# Side-chain swaps in a nanobody against a putative pterin-4-alpha-carbinolamine dehydratase

Target, putative pterin-4-alpha-carbinolamine dehydratase: MPQDAKLSAEEIAHALEPLPGWEVKAGKLHKEYRFPDFSRAMGFMVTSAFAIEAMNHHPEWCNVYNRVTVELISHDVGGITRRDVRLAAKLEETAQKML

Starting nanobody, numbered sequentially along the chain: QVQLVESGGGLVQAGGSLRLSCAASGNNFTPFVGGWYRQTPGSQRELVATILPILPNSAGNTNYVDSVKGRFTISGDNAKNTVYLQMSSLKPEDTAVYYCNLLVDDLVLGRLYLYWGQGTQVTVSS

This is the structural model for those sequences.
Amino acid sequence: MPQDAKLSAEEIAHALEPLPGWEVKAGKLHKEYRFPDFSRAMGFMVTSAFAIEAMNHHPEWCNVYNRVTVELISHDVGGITRRDVRLAAKLEETAQKML
Amino acid sequence: QVQLVESGGGLVQAGGSLRLSCAASGNNFTPFVGGWYRQTPGSQRELVATILPILPNSAGNTNYVDSVKGRFTISGDNAKNTVYLQMSSLKPEDTAVYYCNLLVDDLVLGRLYLYWGQGTQVTVSS
Repeated sequence: MPQDAKLSAEEIAHALEPLPGWEVKAGKLHKEYRFPDFSRAMGFMVTSAFAIEAMNHHPEWCNVYNRVTVELISHDVGGITRRDVRLAAKLEETAQKML
Repeated sequence: QVQLVESGGGLVQAGGSLRLSCAASGNNFTPFVGGWYRQTPGSQRELVATILPILPNSAGNTNYVDSVKGRFTISGDNAKNTVYLQMSSLKPEDTAVYYCNLLVDDLVLGRLYLYWGQGTQVTVSS
């Protein structure tokens, strides 16, 4: 199957404009979400897991109390691809329901 | 080749409304991120509104410059490869050339491509 191409810095910057708080950090898309409480943070992760499974593209993420830190990269190409941006957009959509 | 066609600009009195459209033509792509920008002479192009993803009847992830929040709404219809900007309560300060852009998903090459429109003039008279 053809691999997705790595995005250029310009393409990434443009794609992140509708995604406030998302940035490039250490070669990955990065955002830290802060929810009102632990239940909302966990609800975000569990709800997101269904979309993540359907997209077959998984984040590197962790949870500490009300915070969820998310990092996205496409390891098969060693960079950020349209799959990472697509997942970031979906996480942002889900997060808005839990904040 | 993808080409963007903007429409809906023109002259309107303050307080009026306009709807800008940006339609992409071409094959084997899906619009992914849509944006509207504006520019006055002597200034840099300013973000007005963006949306990701472009879906029919969906708000998507949006971002607006503060001066248009509550007055402008970005939306899209990827079945028509079109992004819209509904502008309400227009003010003379909104007078500018409005440019659309689309970051499109090329389904054959598996990457995104950024295209800009030619611009459409919006003039708001007092």

Every structure and binding outcome described here was computed rather than measured.

## CDR2 and the target's first helix

The first candidate carried L55I in CDR2, and its predicted grip on the target was about the same as before. Neither leucine nor isoleucine made lasting contact with the target, so L55 stayed.

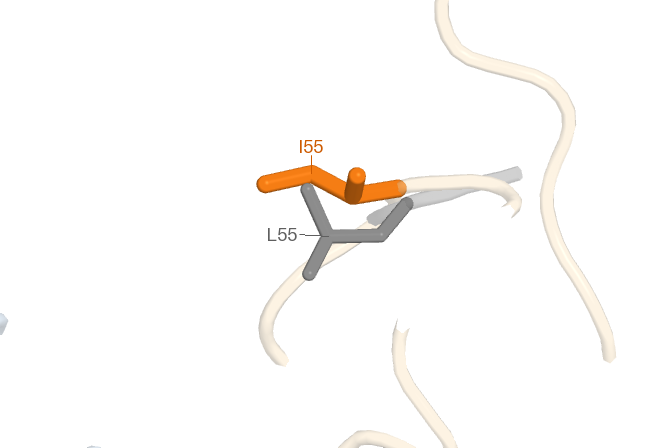
The L55I swap, with the old side chain gray and the new one orange; target residues, blue in close-ups, are too distant to appear. The close-ups each come from a single predicted structure, whose polar contacts are dashed; the text follows the consensus of the predictions, so the two can differ.

With T50S/L114I swapped in, the nanobody was predicted to bind more strongly and became the running best. In CDR2, T50 had rested against target E17 and P18. The smaller serine touched only P18, while the binder's framework L47 picked up E17. In CDR3, I114 kept leucine's contacts with target E10 and H14 and added E11. Either swap could have improved the fit along this helix.

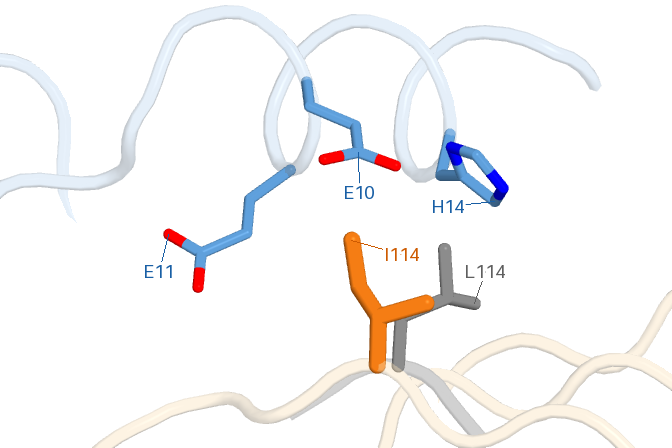
The L114I swap beside target E10, E11 and H14.

## Around target R82 and R86

The complex bearing F32M in CDR1 was likely looser than with the running best, and the candidate was set aside. Methionine lay against target V85 and R86 just as phenylalanine had, so the contacts did not explain the loss.

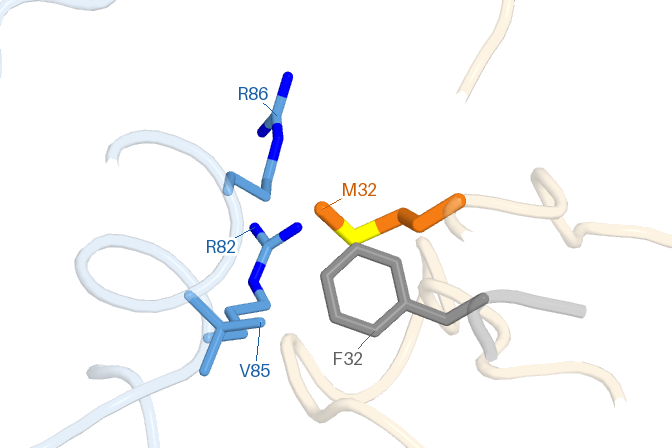
The F32M swap beside target R82, V85 and R86.

Our model suggested that D105W/L109V in CDR3 severely hindered recognition of the target. Binder D105 had formed salt bridges with target R82 and R86, whereas L109 only grazed target P2 and Q3. The variant could not be placed reliably. Trading an acid between two arginines for a bulky, neutral ring was the likelier cause, although neither swap was tested alone.

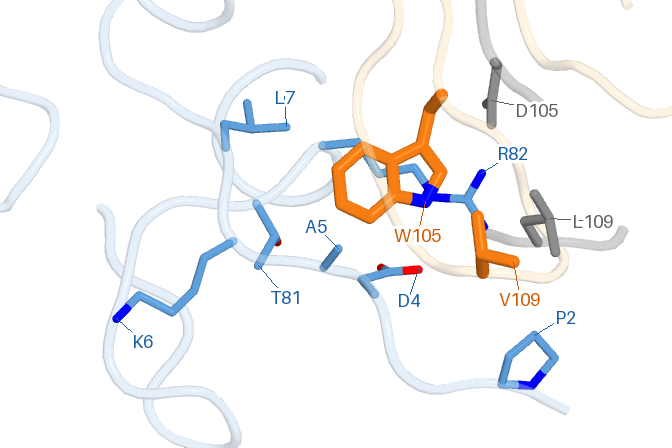
D105W/L109V laid onto the earlier pose, with target P2, D4, A5, K6, L7, T81 and R82.

The F32M/G110R variant's predicted grip was tighter than before, and both swaps entered the running best. Binder M32 again lay against target V85 and R86. In CDR3, G110 had hardly reached the target, but arginine nestled against target P2, D4 and R82, with a salt bridge to D4 and a backbone-to-backbone hydrogen bond to A5. Since F32M alone had hurt, the gain pointed to G110R, whose new contacts apparently outweighed any repulsion from target R82.

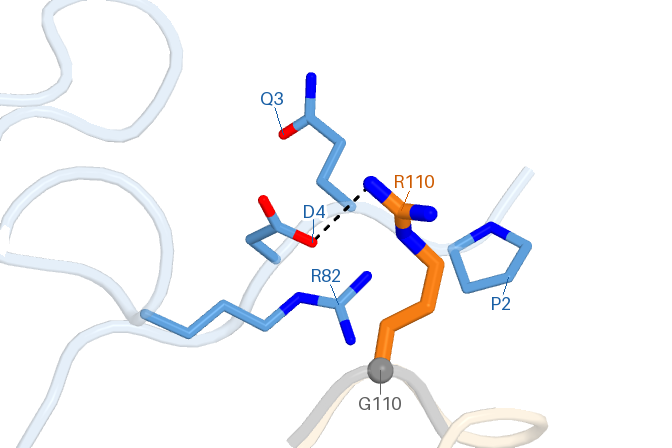
The G110R swap beside target P2, Q3, D4 and R82.

## Beside target P18

Swapping in I51K in CDR2 gave a stronger predicted binder, which became the running best. Isoleucine and lysine both merely brushed target P18, leaving the gain unexplained.

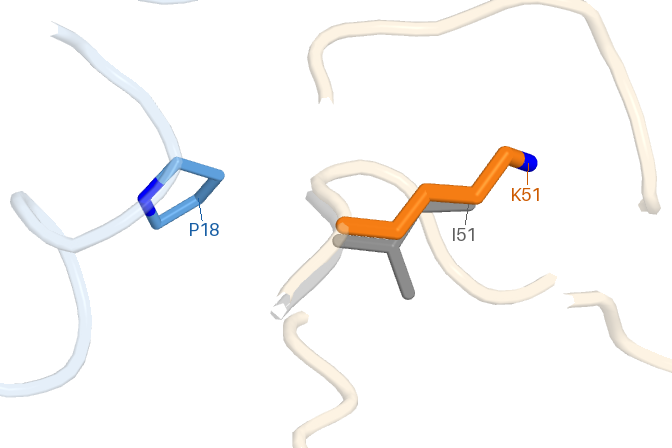
The I51K swap beside target P18.

## The target's N-terminal stretch and the edge of CDR2

The complex bearing L103F/Y113N in CDR3 was likely much looser than with the running best. Binder L103 had sat against target E11 and A15, and phenylalanine added H14, while N113 lost tyrosine's faint touch on target E11. Binder Y37 gained a hydrogen bond to target E17, but R110 no longer packed against target R82, nor I114 against target E10. The larger ring may have displaced the loop, though Y113N could also have contributed.

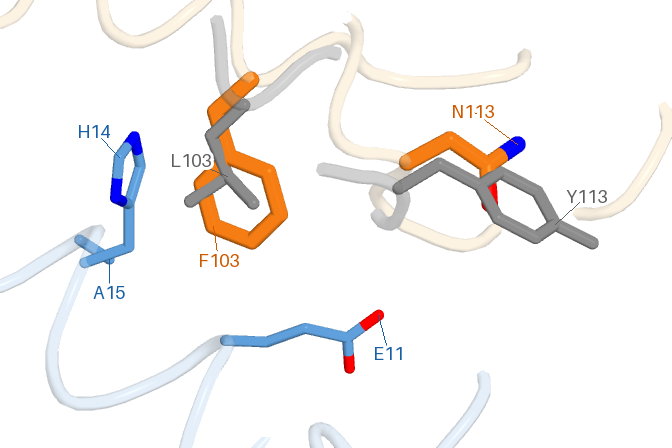
L103F/Y113N beside target E11, H14 and A15.

According to our model, R110Q greatly weakened recognition of the target. Glutamine kept only the packing against target P2, giving up the salt bridge to D4, the hydrogen bonds to P2 and A5, and the contacts with Q3 and R82. A shorter, neutral side chain apparently could not hold this loop of the target.

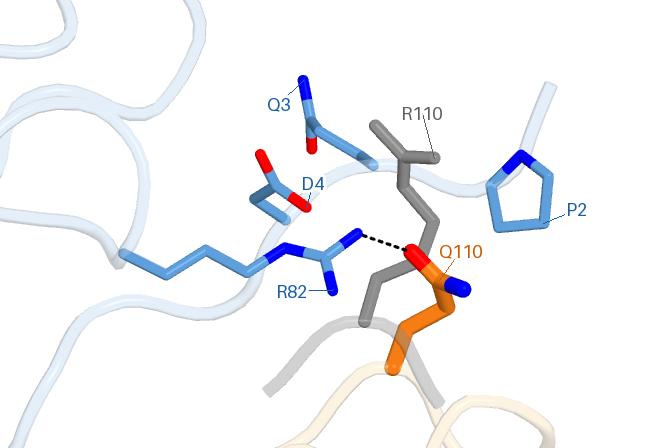
The R110Q swap beside target P2, Q3, D4 and R82.

The L103F/I114F variant's computed grip was far looser than before, and no dependable pose emerged. Binder L103 and I114 had together covered target E10, E11, H14 and A15. Two rigid aromatic rings may have been too bulky for that helix face, but their separate effects were unresolved.

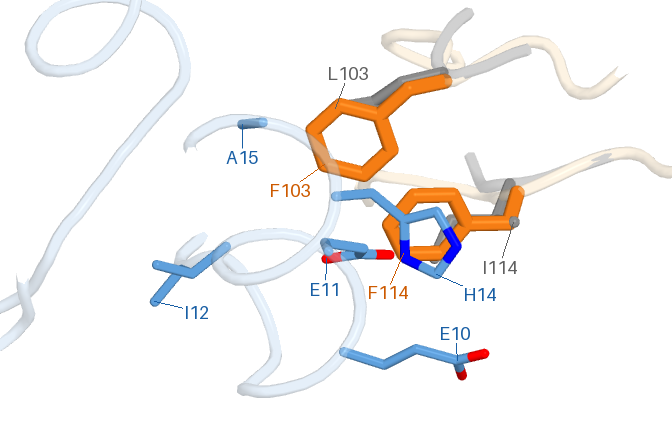
L103F/I114F laid onto the earlier pose, with target E10, E11, I12, H14 and A15.

With L55I swapped into the current design, the nanobody was expected to bind much like the running best. Once again, neither side chain settled against the target, and leucine was retained.

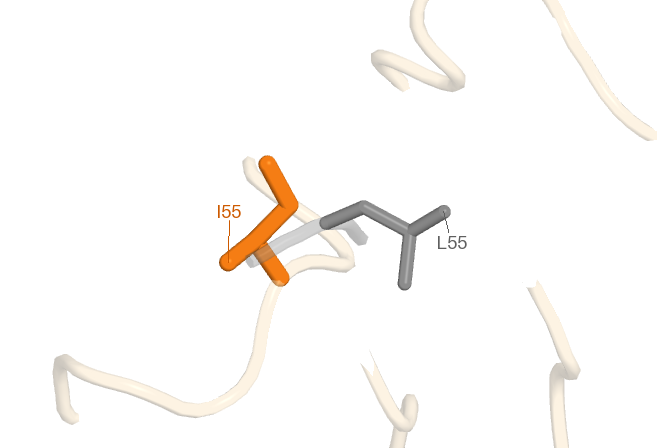
The L55I swap, with no target residue near enough to draw.

The complex bearing M32D/R110K was likely far looser than with the running best. Aspartate lost methionine's packing against target V85 and scarcely reached R86, despite their opposite charges. Lysine still touched target P2 and bonded to the A5 backbone, but it lost the D4 salt bridge while remaining near the positive R82. Elsewhere, binder V33 gained target A15 and Y37 bonded to target E17, while L103 lost target E11. Both swaps removed contacts, so both may have mattered.

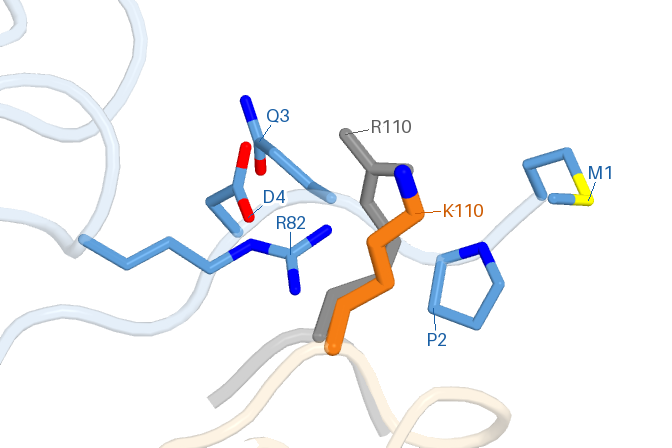
The R110K swap beside target M1, P2, Q3, D4 and R82.

Our model indicated that R110K/I114N hindered recognition of the target. Lysine lay against target Q3 and D4 and kept the backbone bond to A5, yet again formed no salt bridge. Binder N114 only skimmed target H14, where isoleucine had covered E10, E11 and H14. The blame could not be divided, but positive charge alone did not reproduce arginine's contacts, perhaps because lysine lacks its broad hydrogen-bonding tip.

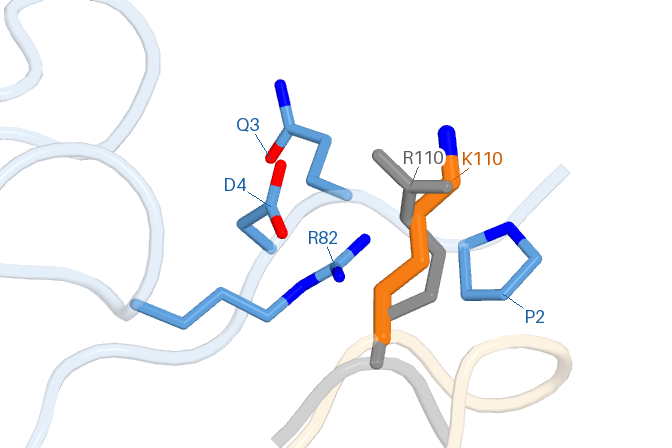
The R110K swap beside target P2, Q3, D4 and R82.

## CDR2 and the target's C-terminal helix

The P53L/L55I variant's predicted grip was far tighter than before, making it the running best. Binder P53 had grazed target E93, and L53 made no stable contact. However, I55 now rested on target A89 and E93, I54 reached target R86, and V33 met target A15. Framework N61 left target L19 and moved its hydrogen bond from the A89 backbone to that of P18.

Because L55I alone had changed little, P53L appeared necessary for the gain. Proline restricts the backbone, so removing it may have let CDR2 settle onto the helix. Whether P53L would have sufficed alone was not tested.

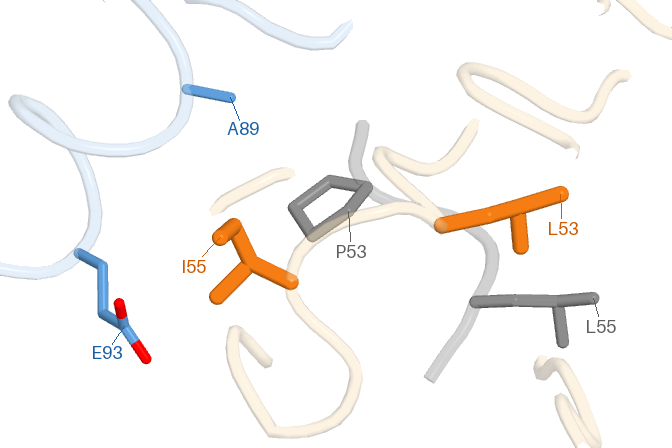
P53L/L55I with the two binders overlaid, beside target A89 and E93.

## Around target A15

Swapping in V33K/L103R left a far weaker predicted binder, with no reliable placement on the target. Binder V33 in CDR1 had touched target A15 and P18, and L103 also rested on target A15. Two long, charged side chains probably suited this small nonpolar patch poorly, even with target glutamates nearby.

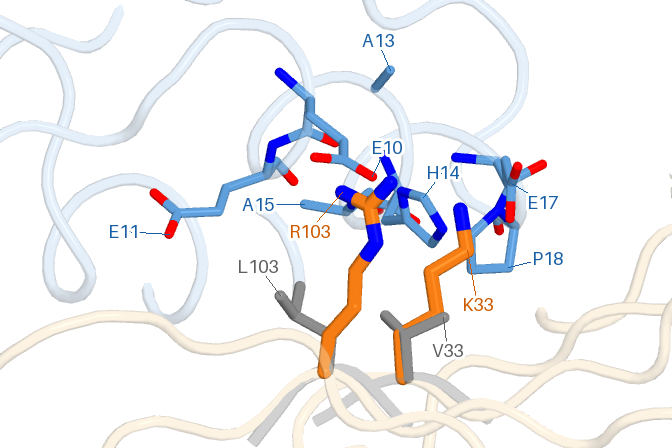
V33K/L103R laid onto the earlier pose, with target E10, E11, A13, H14, A15, E17 and P18.

The complex bearing I54W/L103R was likely much looser than with the running best, and its geometry was uncertain. Binder I54 had leaned on target R86, where tryptophan may have been too large. L103R had now appeared in two large losses, which cast suspicion on a charge against target A15 without isolating it.

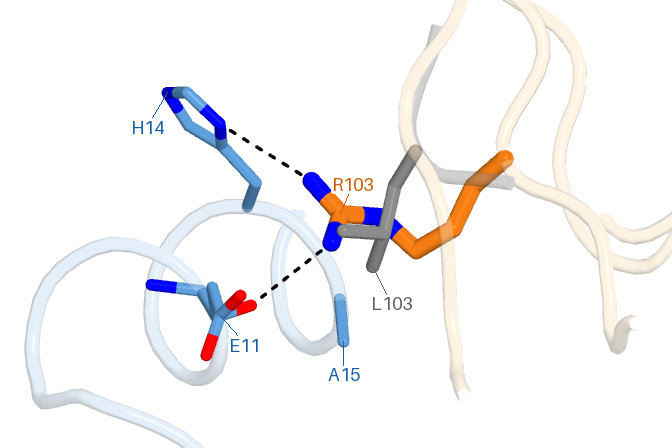
The L103R swap beside target E11, H14 and A15.

Our model suggested that V33L sharply impaired recognition of the target. Leucine kept valine's contacts with target A15 and P18 and added H14, which binder L103 also gained. Yet binder I55 lost target A89, and I114 lost target E10. One extra carbon at this spot may have pushed the surfaces apart elsewhere.

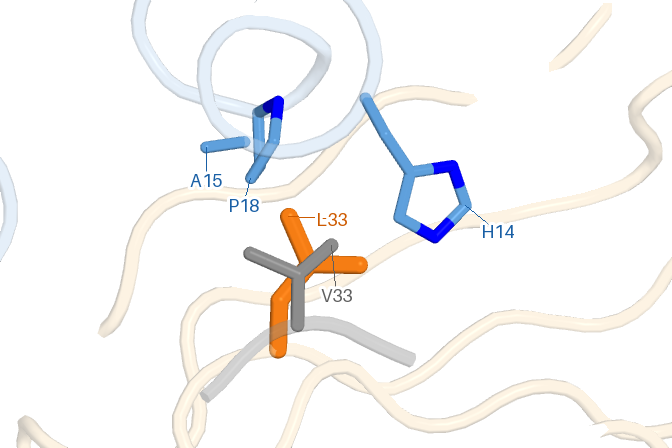
The V33L swap beside target H14, A15 and P18.

## The whole interface

The best design overall carried F32M/T50S/I51K/P53L/L55I/G110R/L114I. It was predicted to bind far better than the starting nanobody, with a confidently modelled interface.

Its sequence: QVQLVESGGGLVQAGGSLRLSCAASGNNFTPMVGGWYRQTPGSQRELVASKLLIIPNSAGNTNYVDSVKGRFTISGDNAKNTVYLQMSSLKPEDTAVYYCNLLVDDLVLRRLYIYWGQGTQVTVSS

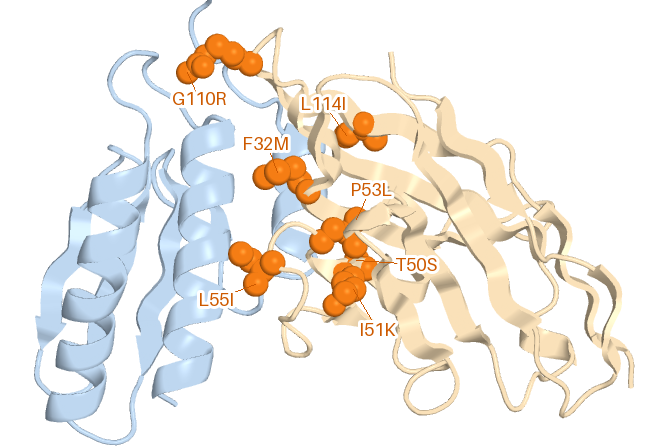
The whole final complex, with the target pale blue, the binder pale orange and the side chains that differ from the start as orange spheres.

The predictions favored a binder with well-placed charges in CDR3: arginine at 110 for target D4 and its loop, and aspartate at 105 for target R82 and R86. Along the first helix, they favored modest aliphatic side chains, with binder V33 and L103 over target A15, and I114 across target E10, E11 and H14.

On the C-terminal helix, they favored nonpolar packing from binder I54 and I55, with leucine replacing proline at 53. Position 32 suited a hydrophobic residue against target V85 and R86, and phenylalanine beat methionine in the only direct comparison. Binder K51 helped for unclear reasons. Binder Y37, L47, L52, S58, N61, N63, R111 and L112 also made contacts but were never varied.

The predictions argued most directly against glutamine at 110 and leucine at 33. With less certainty, because the swaps came in pairs, they disfavored aromatic bulk at 54, 103, 105 or 114, charge at 32, 33 or 103, lysine at 110 and asparagine at 114.